# Substitutions in a nanobody against RidA

The target is the enamine deaminase RidA from Alphaproteobacteria: MIEHLTFSDGPKRVGPFSHAVKSDTYLFVTGQMPTLENEPSKLVSNDIRDQTHQVIKNLSTVLKKSNVPWENIIFVRIYLVNFQDFDIVNKIYETYFSKDKLPARTCIGVTGLAVGASIEIDLIAKT

The starting nanobody, numbered sequentially along its chain: DVQLVESGGGLVQPGGSLRLSCAASESISSDDVMAWYRQGPGEQRELVAVIFPSGTTRYADSVKGRFTISRDNAKNMVYLLMSNLRPEDTAVYYCNRDIFSPWGQGTQVTVSS

Modelled complex:
């Protein structure tokens, strides 16, 4: 069974996508920008550290609304406009996970992200 | 794990002010986000204020213009300055570091009406 999840009180969607898609025991979460909850075109700030925290917060909101625990994340993809940010992003990212439950991960550099963001993250979790 | 201890609560009249303190048992990284939450009688815990590594701050609409979050990394302290307090601000206030940190005991703020 495939369920397309959208939440009226979730991070505002500005394009043709769901907040998440549930397929049997897997949840596929749409990539999140470091935007403010009610202002989908406004970044929290231009600082990469602030953006990393905010994008994680936005992912957490989608997981909570989907009734999926944070610890059920199995795969994470990180997209960076400036790959020199890799080390500071990793430093912040690791504070959100237990060392014995780290998800699989891909982190790559890209030429650009929506909203002028410096970071985007999507993930897959088990329901 | 960093232990966070809230203090500075008390009984105050409407219109009054309080400063809450959050002491960390060890250094708070300058790269951490820090926040204050509150839980009123029979209510869900809600975010009140957040301070980001850059110094950027965000506030719940109900407290904008009245509350100020700040941090002093050298002293491992986070503060919440509350002004023009209202009976609706009565709650236990909690300081927290991230979405997985355990909650402390909190500090009670009571605004008598």

All structures and binding effects here come from computation, not measurement.

## Step 1: S54K/I99L

Of the starting design, our baseline, and the S54K/I99L variant, the baseline is predicted to bind far better. Its CDR2 Ser54 rests on target Asp47 and hydrogen-bonds to Asp50, while its CDR3 Ile99 packs against target Trp70 and Tyr96. The variant has no reliable pose, so neither substitution can be singled out.

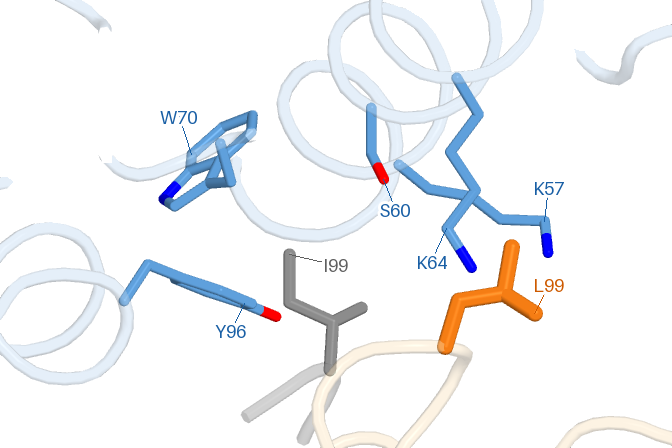
I99L near target Trp70 and Tyr96, with the old side chain gray, the new one orange and target residues blue. The close-ups each come from a single predicted structure, whose polar contacts are dashed; the text counts only contacts that most of the models share.

## Step 2: D32F/I99V

Predicted affinity after D32F/I99V is about unchanged, so the baseline stays. Binder position 32 goes from grazing target His53 to making no lasting contact, and Val99 meets target Lys57 and Ser60 instead of the aromatic pair. Binder Asp31 loses its salt bridges to target Arg49 and Lys91, perhaps offset by binder Arg58 packing on target Val44.

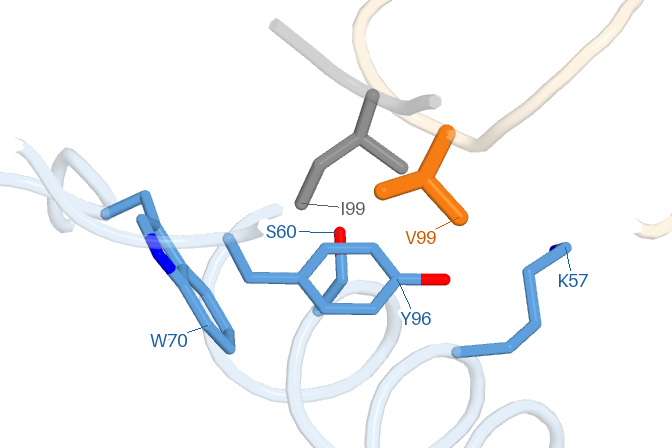
I99V with target Lys57, Ser60, Trp70 and Tyr96.

## Step 3: V33S/F52R

The predicted effect of V33S/F52R on binding is a large reduction. In the baseline, binder Val33 and Phe52 lie against target His53, with Phe52 also covering Val44 and Asp50. Polar replacements plausibly spoil this packing, although the variant cannot be placed with confidence.

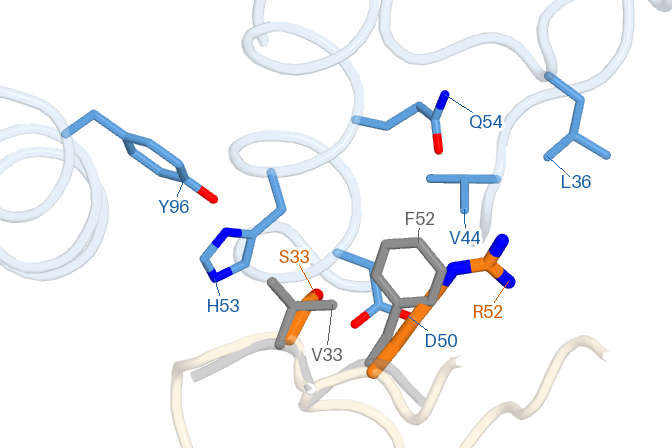
V33S/F52R near target Val44, Asp50 and His53.

## Step 4: S30G/T56S

S30G/T56S renders the nanobody a weaker binder in the model. Binder position 30 loses its faint touch on target Arg49, and Ser56 only brushes target Asp50, to which Thr56 donated a hydrogen bond. Either that loss or glycine's flexibility in CDR1 could contribute.

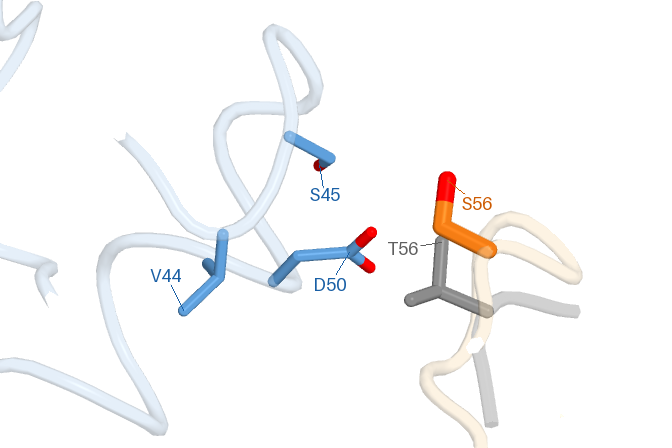
T56S beside target Val44, Ser45 and Asp50.

## Step 5: P53E/S54V

Binding-wise, the P53E/S54V variant is predicted to be severely impaired, and its pose is uncertain. Binder Pro53 normally packs on target Arg49 and His53. Glutamate would bring negative charge near target Asp47 and Asp50, and valine lacks the hydroxyl that Ser54 offers Asp50.

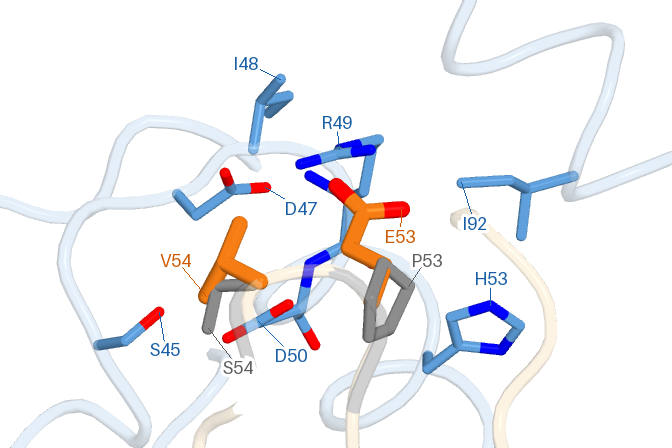
P53E/S54V laid onto the baseline pose, near target Asp47, Arg49, Asp50 and His53.

## Step 6: T56K

As a variant of the baseline, T56K is expected to bind about equally well, and it is not kept. Binder Lys56 gives up the hydrogen bond to target Asp50 and merely skims Val44, Ser45 and Asp50. That bond therefore appears dispensable.

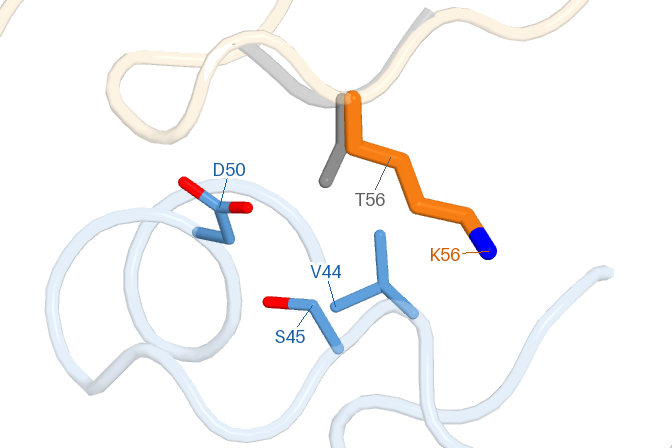
T56K beside target Val44, Ser45 and Asp50.

## Step 7: F100K

Between the baseline and F100K, the better predicted binder is the variant, which becomes the baseline. In CDR3, Phe100 packed on target Trp70 and Tyr96. Lys100 keeps Tyr96 and adds packing and a hydrogen bond with Thr95, while binder Asp98 gains a salt bridge to target Lys57. Lysine probably suits this helical patch because its long stem can pack while its tip donates hydrogen bonds.

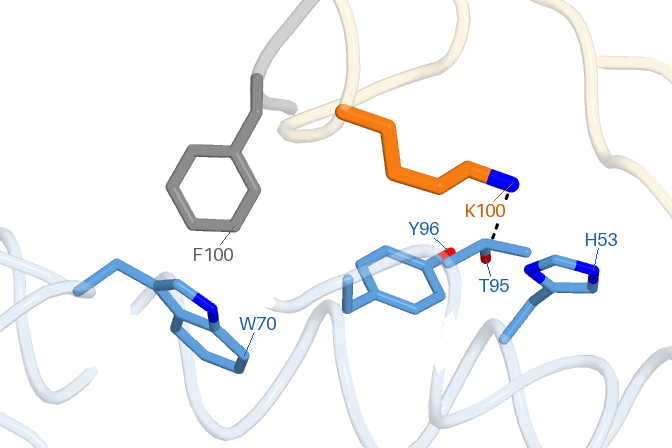
F100K with target Trp70, Thr95 and Tyr96.

## Step 8: V33Q/P53N

Computed affinity after V33Q/P53N is greatly reduced, with no dependable pose. Binder Val33 and Pro53 both contact target His53 in the baseline. Flexible polar amides may fit that helix less well than these compact, nonpolar side chains.

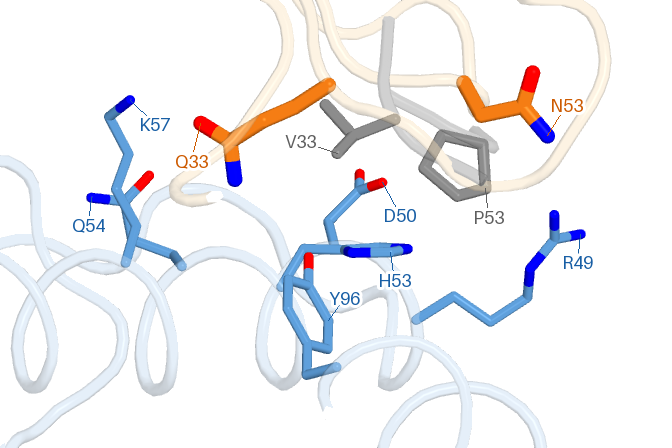
V33Q/P53N near target Arg49, Asp50 and His53.

## Step 9: D31Y/F52M

Judged against the baseline, D31Y/F52M brings a large drop in predicted binding. Binder Tyr31 keeps the backbone hydrogen bond to target His53 but cannot form salt bridges with Arg49 and Lys91. Met52 loses the His53 packing, and binder Tyr37 and Arg58 lose hydrogen bonds to target Lys57 and Val44, respectively. Since step 2 tolerated losing those salt bridges, they may not be the main cause.

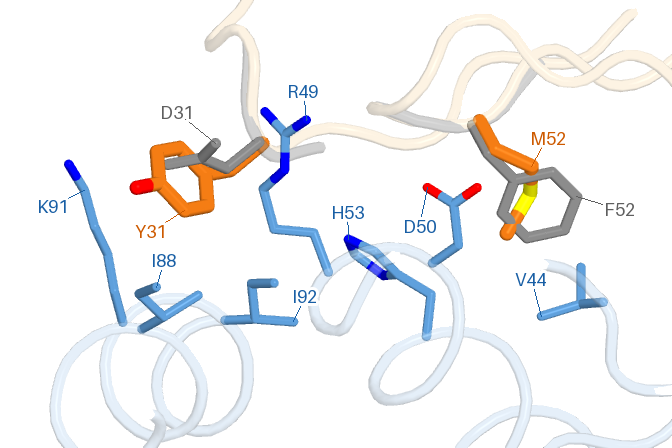
D31Y/F52M with target Val44, Arg49, His53 and Lys91.

## Step 10: T56Y

T56Y makes the nanobody less potent at binding, by prediction. Binder Thr56 only grazes the target in this baseline, whereas Tyr56 packs on target Val44. Meanwhile, binder Arg58 loses its hydrogen bond to the Val44 backbone, and binder Pro53 leaves target Asp50. The bulky ring seems to unsettle its neighbors.

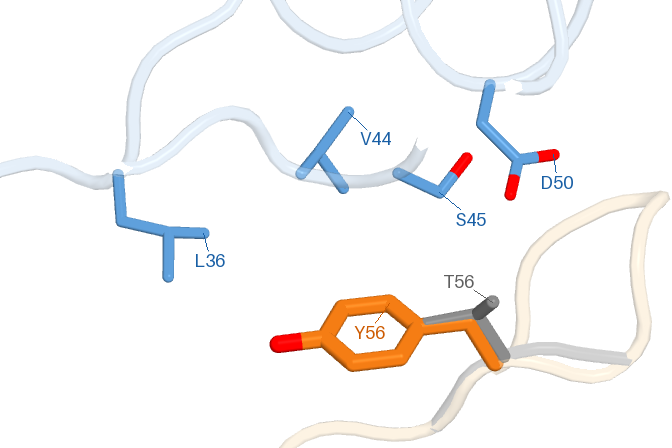
T56Y near target Leu36, Val44, Ser45 and Asp50.

## Step 11: S30D/I99F

Modelled binding of the S30D/I99F variant is improved, and both substitutions carry forward. Binder Asp30, like serine, hardly reaches target Arg49, though their charges are complementary. Phe99 trades target Ser60, Trp70 and Tyr96 for Lys57, whose long side chain suits an aromatic face.

Binder Asp98 now packs on target His53 and Tyr96 and forms a backbone hydrogen bond to Tyr96. This reseating of CDR3 may outweigh the polar links lost to target Lys57 and Thr95, but neither substitution is tested alone.

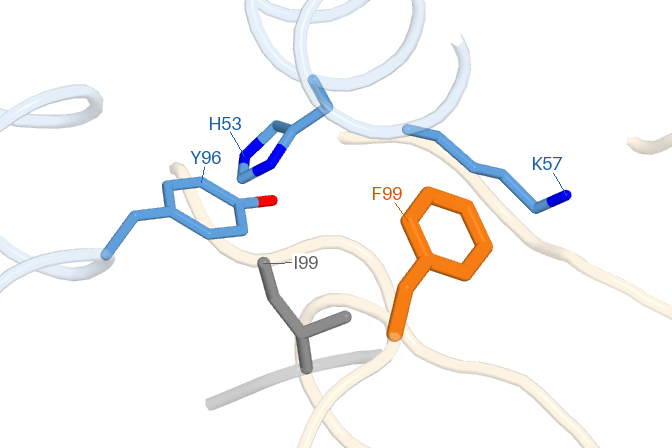
I99F near target His53, Lys57 and Tyr96, with the old binder laid onto the new pose.

## Step 12: D31E/V33D

D31E/V33D is predicted to be a much weaker binder than the baseline, and no trustworthy pose emerges. Glutamate keeps the charge that binder Asp31 presents to target Arg49 and Lys91, but lengthens its reach. Aspartate puts a charge where binder Val33 packed on target His53. Either could disturb CDR1.

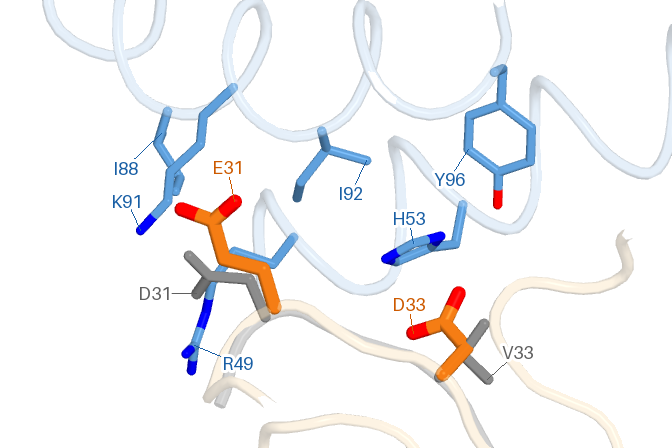
D31E/V33D laid onto the baseline pose, near target Arg49, His53 and Lys91.

## Step 13: V33T/F52I

Of the baseline and V33T/F52I, the baseline is by far the better predicted binder. Threonine adds a hydroxyl where binder Val33 meets target His53, and isoleucine removes the flat ring lying on target Val44 and Asp50. Even these modest changes leave the pose unresolved, suggesting that at least one position is demanding.

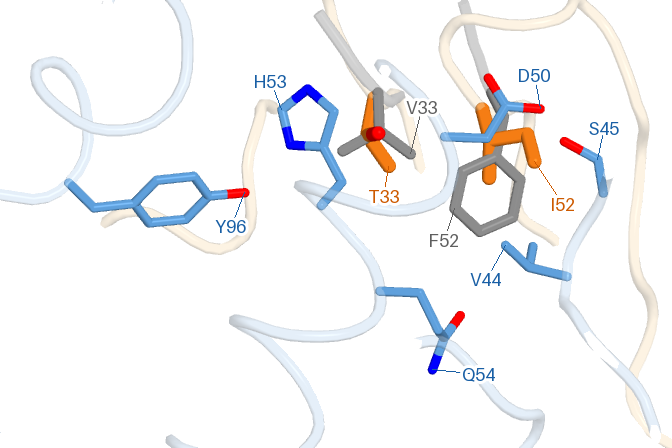
V33T/F52I laid onto the baseline pose, near target Val44, Asp50 and His53.

## Step 14: F52L/R58K

Expected affinity after F52L/R58K is sharply reduced. Binder Leu52 retains target Asp50 but loses Val44. Lys58 still packs on target Leu36 but lacks arginine's hydrogen bond to the Val44 backbone. Both substitutions thus loosen contact with the same target loop.

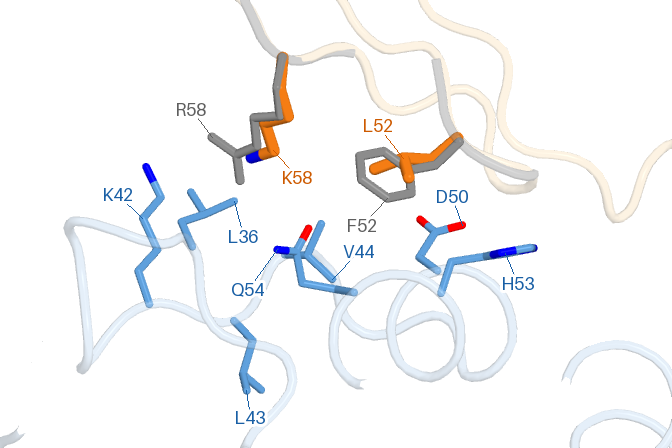
F52L/R58K with target Leu36, Val44 and Asp50.

## Step 15: R58I/D98N

The computed effect of R58I/D98N on binding is an improvement, making this the new baseline. Binder Ile58 keeps the packing on target Leu36 and removes a positive charge near target Lys42, at the cost of the Val44 hydrogen bond. Asn98 holds on to target Tyr96 but leaves His53, which binder Phe52 regains.

Relief of repulsion is plausible, though the credit cannot be divided. With that hydrogen bond expendable here, suspicion in step 14 shifts toward Leu52.

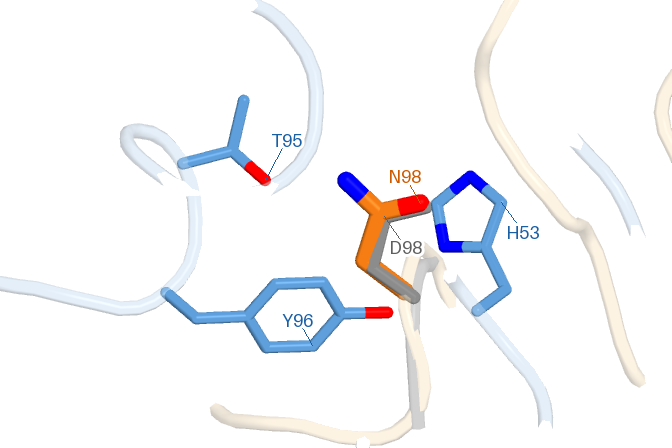
D98N with target His53, Thr95 and Tyr96.

## Step 16: I58V

I58V leaves the nanobody neither more nor less potent in predicted binding, so Ile58 stays. The shorter valine still packs on target Leu36, suggesting that either branched hydrophobic side chain suffices.

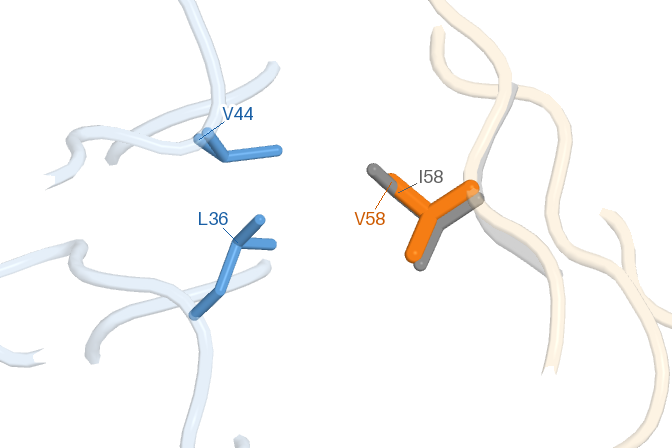
I58V beside target Leu36 and Val44.

## Step 17: P53N/K100Y

In predicted binding, the P53N/K100Y variant is badly impaired. Binder Asn53 scarcely meets the target helix on which proline packed, and neighboring Ser54 loses its backbone hydrogen bond to target Asp50. Binder Tyr100 loses lysine's hydrogen bond to the target Thr95 backbone and only brushes Tyr96. Both loops lose grip, so either could be responsible.

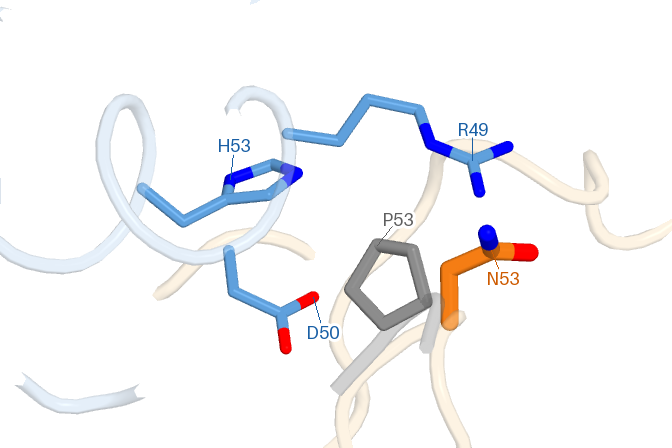
P53N with target Arg49, Asp50 and His53.

## Step 18: S54N

Relative to the baseline, S54N is expected to bind far more weakly. Binder Asn54 preserves serine's contact with target Asp47 and its hydrogen bonding to Asp50, and adds packing on Asp50. Yet binder Phe52, Thr56 and Ile58 lose contact with target His53, Asp50 and Leu36, respectively. The larger side chain apparently displaces the rest of CDR2.

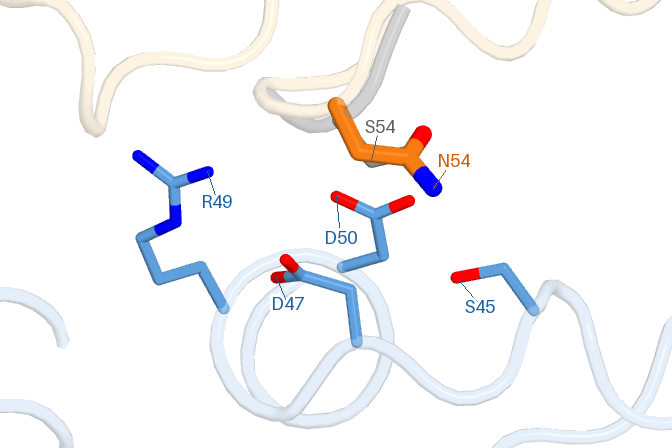
S54N near target Ser45, Asp47 and Asp50.

## What RidA wants from a binder

The best design overall comes from step 15 and carries S30D/R58I/D98N/I99F/F100K. It has a confidently modelled interface and is predicted to bind far better than the start.

Its sequence is: DVQLVESGGGLVQPGGSLRLSCAASESISDDDVMAWYRQGPGEQRELVAVIFPSGTTIYADSVKGRFTISRDNAKNMVYLLMSNLRPEDTAVYYCNRNFKSPWGQGTQVTVSS

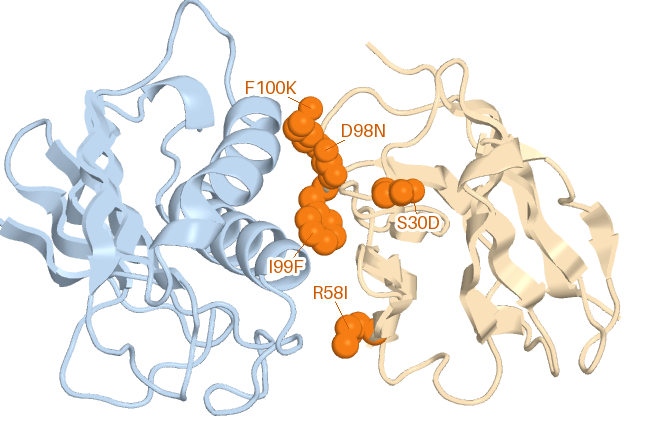
The final complex, with the target pale blue, the binder pale orange and side chains that differ from the start as orange spheres.

The predictions favor a close fit against the target helix bearing Arg49, Asp50 and His53. On the binder, this means compact Val33, aromatic Phe52, rigid Pro53 and small Ser54 hydrogen-bonding to Asp50, with Asp31 facing target Arg49 and Lys91. Only Ser54 is tested alone; the case for the others rests on paired substitutions.

Around this core, they favor isoleucine or valine at binder position 58 against target Leu36. In CDR3, they favor Lys100 by target Thr95 and Tyr96, and, less certainly, Phe99 against target His53 and Lys57 and Asn98 against Tyr96.

The changes to avoid are bulk at binder position 54, tyrosine at 56, polar residues at 33 or 53, loss of the ring at 52, and possibly positive charge near target Lys42. A new contact is of little use if its neighbors lose theirs.